Q: The target is a DUF1488 domain-containing protein from Burkholderiaceae: MNIIFPCLDDVSFEDGHAVFDAIVDGESVSCLVTESALSAASRVDHIIPKRDAFSIGQSTIFEAITRLIRTTPGVSVVLTWADLPIPSGLFS

The starting binder is a nanobody: EVQLVESGGGLVQPGRSLTLSCAASGFTSENDLFGWYRQAPGKQRELVAAILLGVAAYADSVKGRFTISRDNAKNSIYLQMNSLRPEDTALYYCARSVTYTRSSDRVWGQGTQVTVSS

Predicted starting complex, target first:
């Protein structure tokens, strides 16, 4: 499975969400990254612009979307904070 | 600095309900991750429910029975526990993380005991 993500300039920010298309084996998959996922992935302790949050959390966001595409194939993906890797210590 | 105080625990029969409350004092942000954790005797502490920016997640063992909520105006976090089972018996903790991924920023309450027994 070959997944291609856009560059940051091709990501739209709407109502606190990040929206873009990923190309999965040549097919478009619509991706919505919720405000909760942006906040969690950025790992900063204050509110920042959503583009900056996406930039900081980009690798975490793309890895989580890749996992969802592989386990739940479809034409769209919605990412929330709950889809991100559980940080060390959250269960302790 | 933030302090958390849990309340609402008690002894209840199986099938009954309880509501736990967590009162936060001090400054909290809408970006704070709040969670309810529980620790049964001889077991590791486990996450029960967590909420961030209105989005809740639950342990599989409590899905459909427990509901976490946050009231920003009251600076309080709640856990509604329905259809309680003996397996839910534990010391329940509220916790706040300033960032989702950094455990060093987490603040814990002292806990409230929930006992589910006939």
């Amino acid at each position: 499975m070959n997944i291609i993500f856009p560059c940051l300039d091709d990501v739209s920010f709407e109502d606190g969400h990040a929206v873009f298309d990923a190309i999965v084996d040549g097919e478009s998959v619509s991706c919505l990254v919720t405000e909760s996922a942006l906040s969690a992935a950025s790992r900063v302790d204050h509110i920042i612009p959503k583009r900056d949050a996406f930039s900081i959390g980009q690798s975490t966001i793309f890895e989580a979307i890749t996992r969802l595409i592989r386990t739940t194939p479809g034409v769209s993906v919605v990412l929330t904070w709950a889809d991100l890797p559980i940080p060390s210590g959250l269960f302790s | 600095e933030v302090q958390l105080v849990e309340s609402g625990g008690g002894l209840v029969q199986p099938g009954r309900s309880l509501t736990l409350s967590c009162a936060a004092s001090g400054f909290t942000s809408e970006n704070d991750l709040f969670g309810w954790y529980r620790q049964a005797p001889g077991k590791q502490r486990e996450l029960v429910a967590a909420i961030l920016l209105g989005v809740a997640a639950y342990a599989d063992s409590v899905k459909g029975r427990f509901t976490i909520s946050r009231d920003n105006a009251k600076n309080s976090i709640y856990l509604q526990m329905n259809s309680l089972r003996p397996e839910d018996t534990a010391l329940y903790y509220c916790a706040r993380s300033v960032t989702y991924t950094r455990s060093s920023d987490r603040v814990w309450g002292q806990g409230t005991q929930v006992t589910v027994s006939s």

Where do they meet?

A: Numbering each chain sequentially, without an antibody scheme, binder L33, A50, L52, V55, A57 and Y100 gather around target W81. CDR2 also touches the target's helix at E35 and S36, while CDR3 reaches its loops near R43 and L90. All structures and effects here come from computation, not experiment.

Q: Call the best design so far the parent. Will L52I, V98R and R106Y let the binder engage the target more strongly?

A: No, less strongly, by prediction. In the parent, L52 rests against target S36 and W81, V98 grazes target D45, and R106 touches target L90 and hydrogen-bonds to the G89 backbone. The new design has no reliable pose, and no single replacement can be blamed.

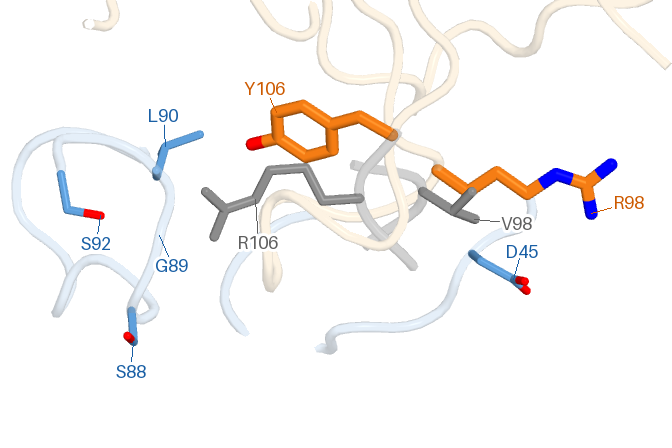
R106Y and V98R near target D45, G89 and L90, with old side chains gray, new ones orange and target residues blue. Each close-up shows one of several predicted models, with close polar atoms joined by dashes; the description keeps to bonds found in a majority of the models.

Q: True or false: L53N, V55H and Y100V together change binding very little.

A: False; predicted binding deteriorates. The parent's L53 lies against target E35 and S36, and both V55 and Y100 contact target W81. Losing nonpolar surface may matter, but the new arrangement is uncertain and the effects cannot be separated.

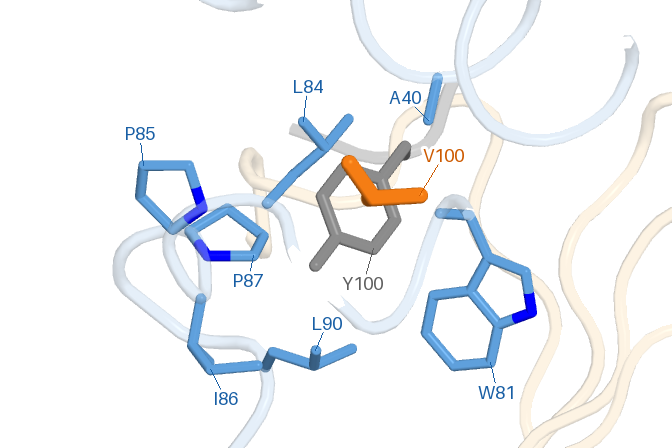
Y100V laid onto the parent's pose, near target A40, W81, P85 and P87.

Q: What would you expect from I51E, Y100G and T101S?

A: Expect weaker binding, likely. Binder I51 only brushes target W81, T101 meets target R43, and Y100 fits against target A40, W81 and P87. Glycine removes that ring entirely, a plausible cost, though this combined design yields no dependable pose to check.

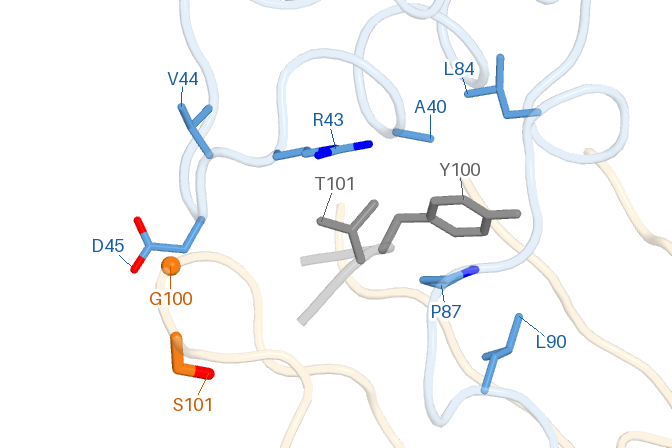
Y100G and T101S laid onto the parent's pose, near target A40, R43 and P87.

Q: Can you tell me whether R106K improves or worsens binding?

A: Neither; it looks neutral in the prediction, so the parent stays. Lysine keeps the hydrogen bond to the target's G89 backbone and trades packing against L90 for a bond to its backbone. Binder N31 also gains a bond to target S39. Either long, positive donor seems to suit this loop.

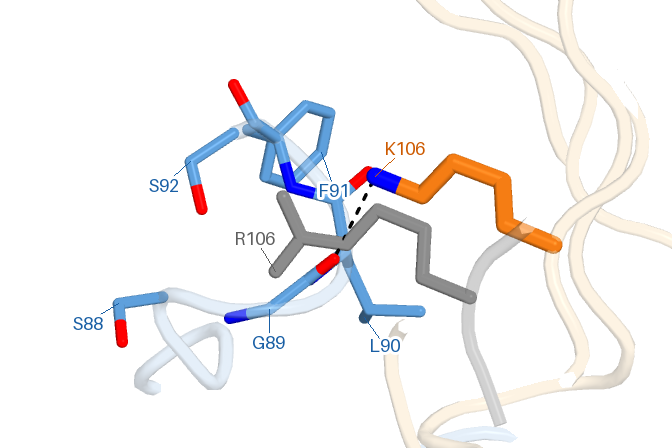
R106K beside target G89, L90 and S92.

Q: How would T99N, R102P and S103K change the interaction?

A: They would greatly strengthen it, as modelled, and this becomes the parent. Where T99 simply touches target D45, N99 hydrogen-bonds to the target's S39 side chain and S39 and V44 backbones. Binder P102 skims target S88, replacing an arginine with no stable partner, and K103 keeps the contact with target G89.

Elsewhere, binder N31 bonds to target S39 and Y100 reaches target L90, while L52 leaves target S36 and T101 leaves target R43. The N99 amide, both donor and acceptor, is an attractive explanation, but the credit belongs to the group.

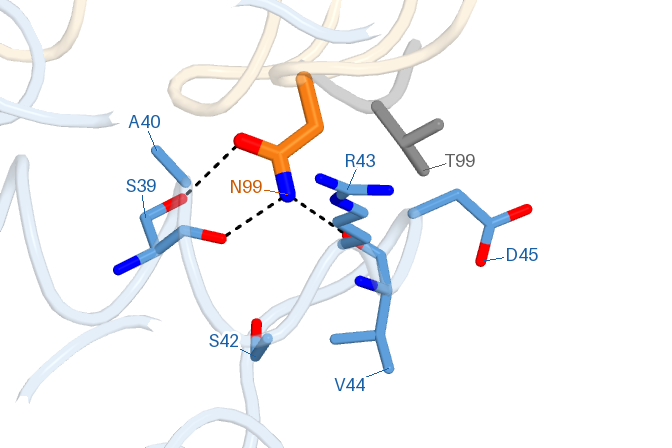
T99N among target S39, V44 and D45.

Q: Give me a call on L33Y: keep, cut, or indifferent?

A: Cut; predicted binding worsens. In this parent, L33 nestles among target W81, L90 and F91. Tyrosine loses F91, and binder Y100 gives up target W81 and L90 for R43. The larger ring may be crowding a shared hydrophobic patch.

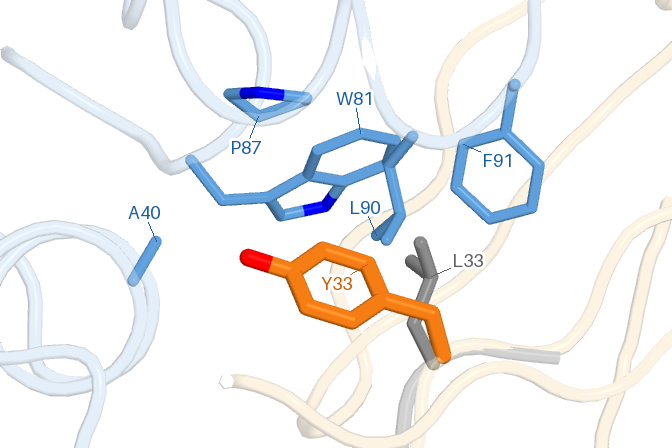
L33Y near target W81, L90 and F91.

Q: Will L52M, A56F and V98N give a stronger hold on the target?

A: No, a far weaker one is predicted. The parent's L52 leans on target W81, which A56 scarcely reaches, and V98 sits against target D45. No trustworthy pose emerges afterward, so the cause stays open.

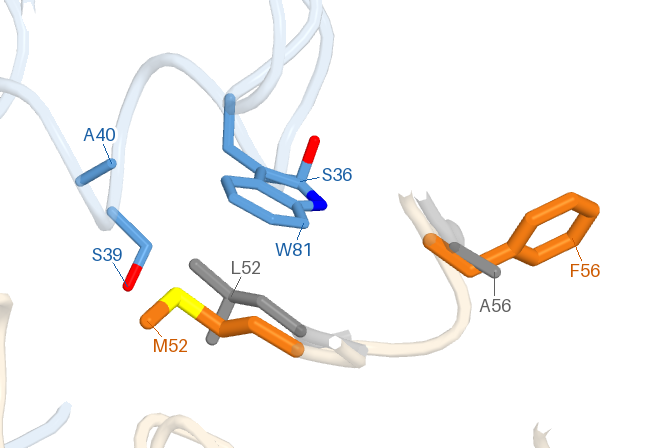
L52M and A56F laid onto the parent's pose, near target S36, A40 and W81.

Q: True or false: compared with the parent, I51M changes binding very little.

A: False; computed binding deteriorates sharply. Both side chains only graze target W81. Binder Y100 loses that tryptophan, while N31 gains target I47 and Y37 gains target L90. An indirect shift in the binder's loops is possible, but these contacts hardly explain so large a drop.

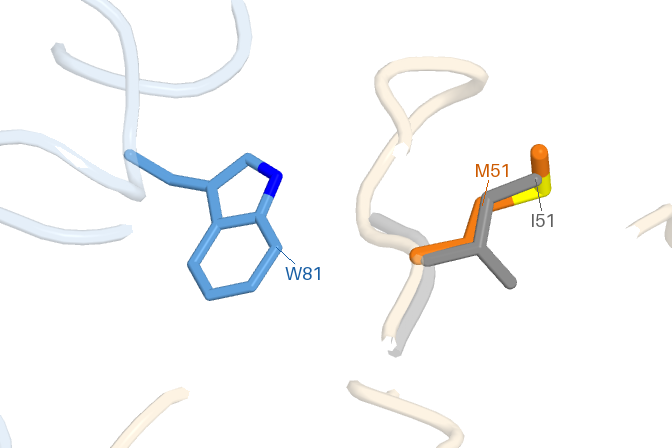
I51M with target W81.

Q: What would you expect if the binder carried L33H?

A: Expect much weaker binding. Leucine touches target W81, L90 and F91, whereas histidine retains only W81. Taken with the tyrosine result, this suggests that the patch prefers a branched aliphatic side chain to a ring bearing polar atoms.

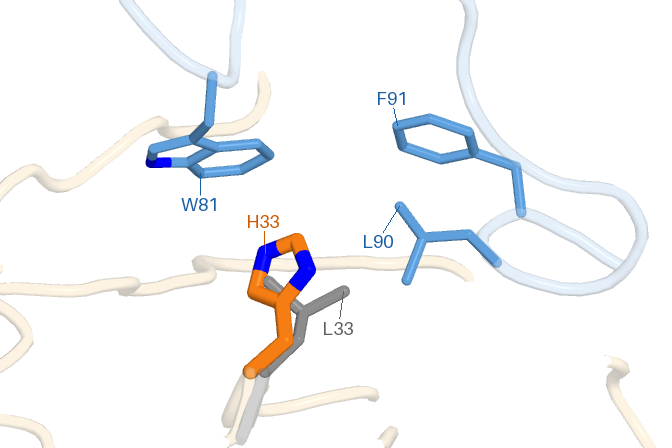
L33H beside target W81, L90 and F91.

Q: Does V55L improve or worsen binding?

A: It worsens predicted binding severely. Binder V55 fits against target S36, T80 and W81, and its backbone hydrogen-bonds to W81. The leucine design cannot be placed reliably. Perhaps a backbone held that close leaves no room for a longer side chain.

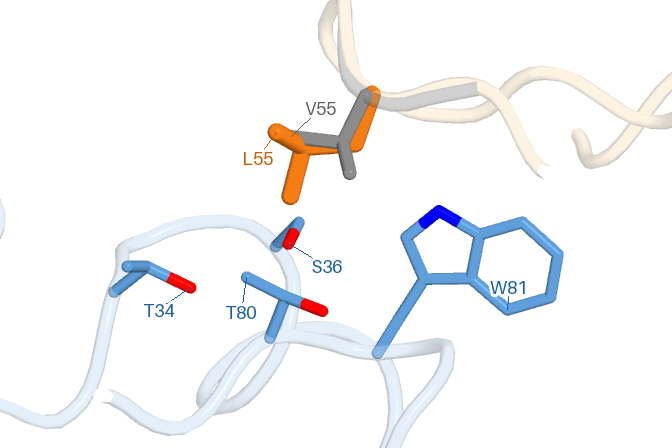
V55L laid onto the parent's pose, near target S36, T80 and W81.

Q: How would L52N change the interaction?

A: It would weaken it greatly, by prediction. Binder L52 offers nonpolar surface to target W81, and a polar amide of similar size is probably a poor substitute. The new contacts are unresolved.

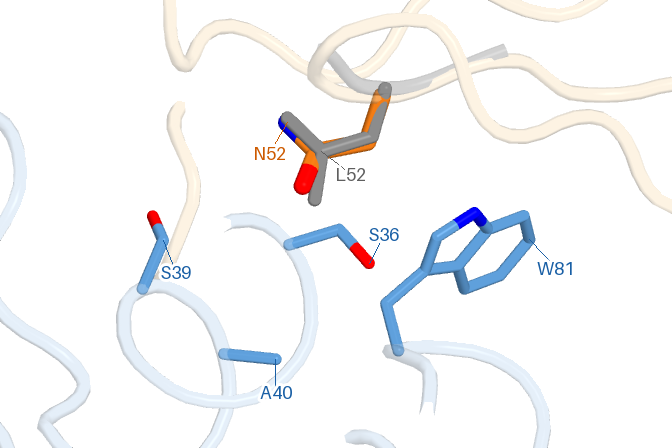
L52N near target S36, A40 and W81.

Q: Keep, cut, or indifferent on L53K?

A: Cut; modelled binding is far worse. Binder L53 lies along target E35 and S36. Lysine might seem a natural partner for that glutamate, yet no convincing pose results. Leucine's packing may be worth more here than a potential salt bridge.

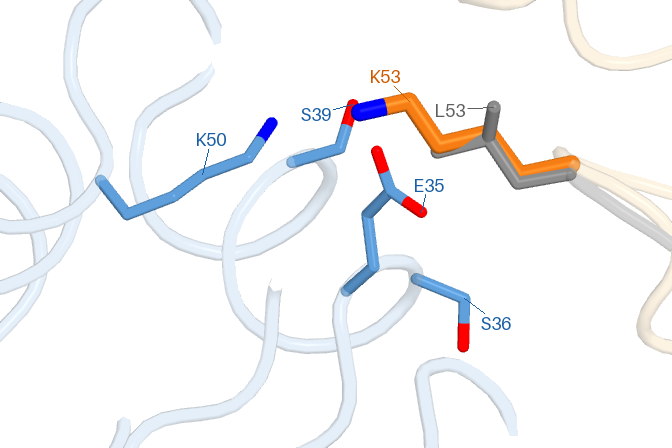
L53K laid onto the parent's pose, near target E35, S36 and K50.

Q: Will L52I alone let the binder engage more strongly?

A: No, far less strongly in the prediction. Leucine's contact with target W81 gives way to an uncertain pose. Isoleucine is also hydrophobic but branches nearer the backbone, so shape appears to matter as well as polarity.

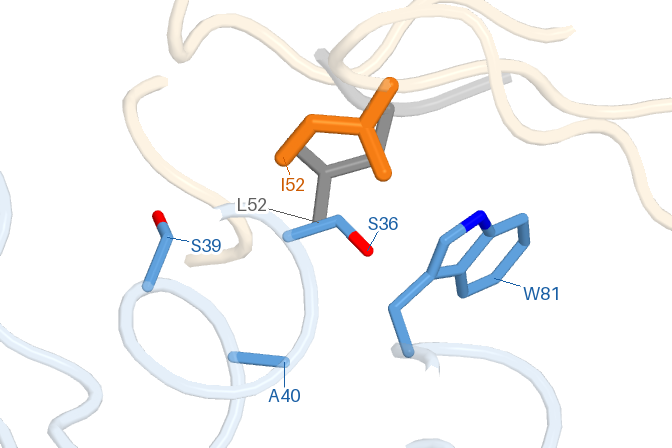
L52I beside target S36, A40 and W81.

Q: True or false: A56S, S97V and Y100W leave binding almost unchanged.

A: False; it is predicted to deteriorate. Binder positions 56 and 97 still just brush target W81 and L90, respectively. The parent's Y100 contacts target A40, W81, L84, P85, P87 and L90, and hydrogen-bonds to the L84 and P85 backbones. Tryptophan meets only target A40 and R43.

Binder N99 also loses its bond to the target's S39 backbone, and contacts around target L90 and F91 reshuffle. Tyrosine's size and hydroxyl probably fit better, although that replacement is not isolated.

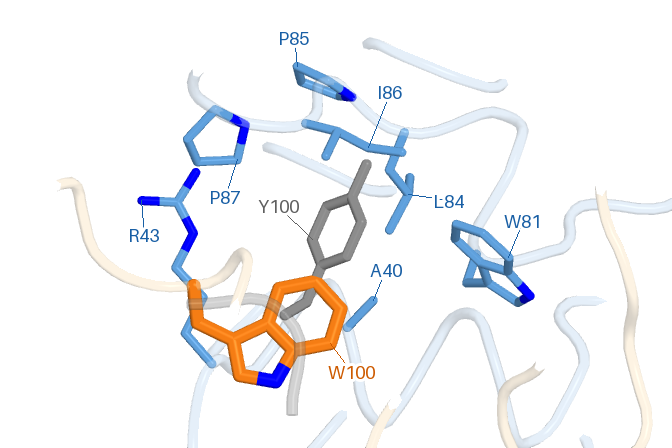
Y100W among target A40, R43, W81, L84 and P85.

Q: What would you expect from L53T, N99S and Y100D?

A: Expect far weaker binding. These shorten the binder's leucine at target E35 and S36, remove the amide at target S39 and V44, and swap the ring beside target W81 for a charge. Any could hurt, and there is no credible pose to distinguish them.

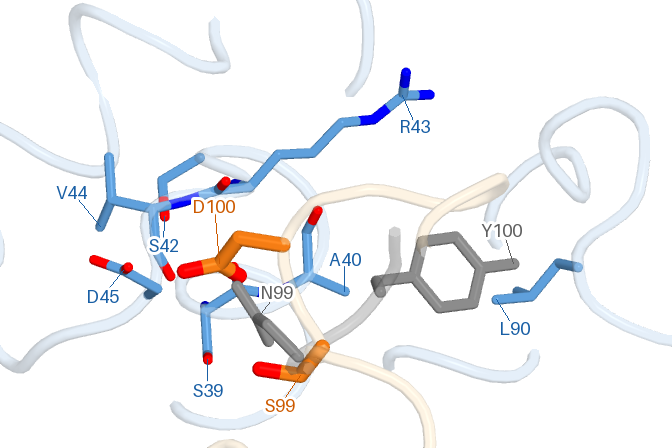
Y100D and N99S laid onto the parent's pose, near target S39, A40, V44 and L90.

Q: Can you tell me whether N31T improves or worsens binding?

A: It improves predicted binding greatly and becomes the parent. Binder N31 hydrogen-bonds to target S39. Threonine instead bonds to the target's D45 and H46 backbones and nestles against H46 and I47. A hydroxyl beside a methyl group seems well matched to a loop offering both backbone and nonpolar surface. Binder L52 also gains target A40, and T101 regains target R43.

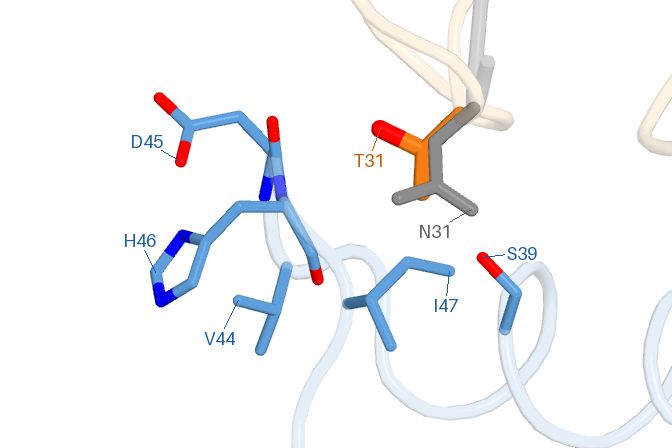
N31T near target S39, D45, H46 and I47.

Q: How would N99P change the interaction?

A: It would weaken it markedly, as computed. Binder N99 bonds to target S39 and V44 and touches R43, while proline, which cannot donate a hydrogen bond, meets only target A40. The binder's Y100 backbone loses its bond to target R43, and L33 and Y37 lose target F91. New packing, of L52 with target S36 and Y100 with target R43, apparently cannot compensate.

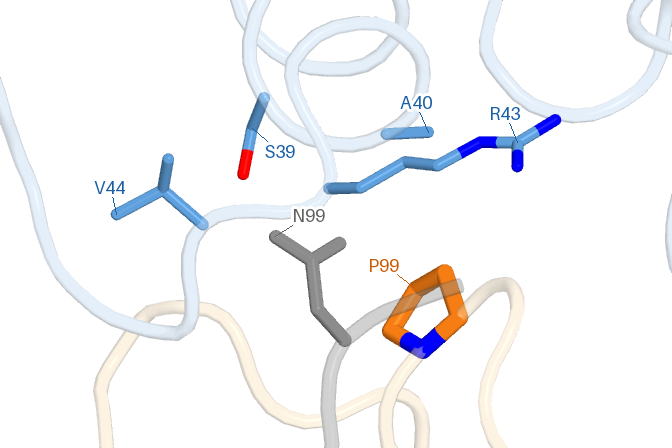
N99P among target S39, A40, R43 and V44.

Q: Which design comes out best overall?

A: The one carrying N31T, T99N, R102P and S103K. It has a confidently modelled interface and is predicted to bind far better than the start: EVQLVESGGGLVQPGRSLTLSCAASGFTSETDLFGWYRQAPGKQRELVAAILLGVAAYADSVKGRFTISRDNAKNSIYLQMNSLRPEDTALYYCARSVNYTPKSDRVWGQGTQVTVSS

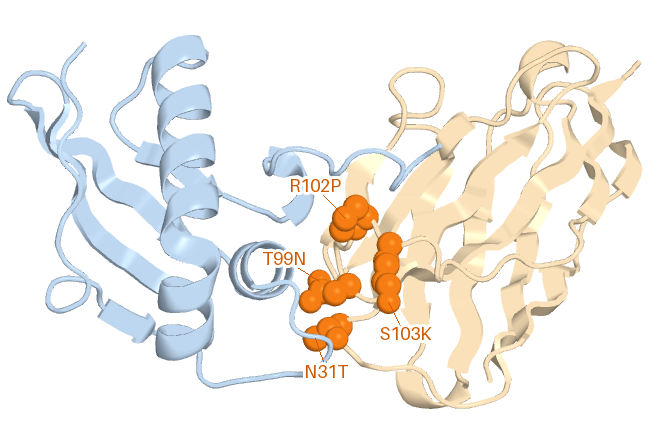
The whole final complex, with the target pale blue, the binder pale orange and side chains that differ from the start as orange spheres.

Q: So what does this target want from a binder?

A: The predictions favor closely fitted nonpolar side chains around target W81. These include leucine at binder 33, also reaching target L90 and F91, leucine at 52 and valine at 55. Nearby, binder L53 covers target E35, S36 and I47, and framework Y37 and L47 meet target F91. Tyrosine appears preferred at binder 100, combining broad packing with bonds to the target's backbone, though it is only ever replaced alongside other residues.

Along target S39 to I47, they favor compact polar side chains that bond to backbone: threonine at binder 31 and asparagine at 99, the latter in company with P102 and K103. Arginine or lysine appears acceptable at binder 106.

In the binder, they disfavor tyrosine or histidine at 33, asparagine at 52, lysine at 53 and proline at 99. Similar chemistry is no safeguard in CDR2, where I51M, L52I and V55L each carry a large predicted cost.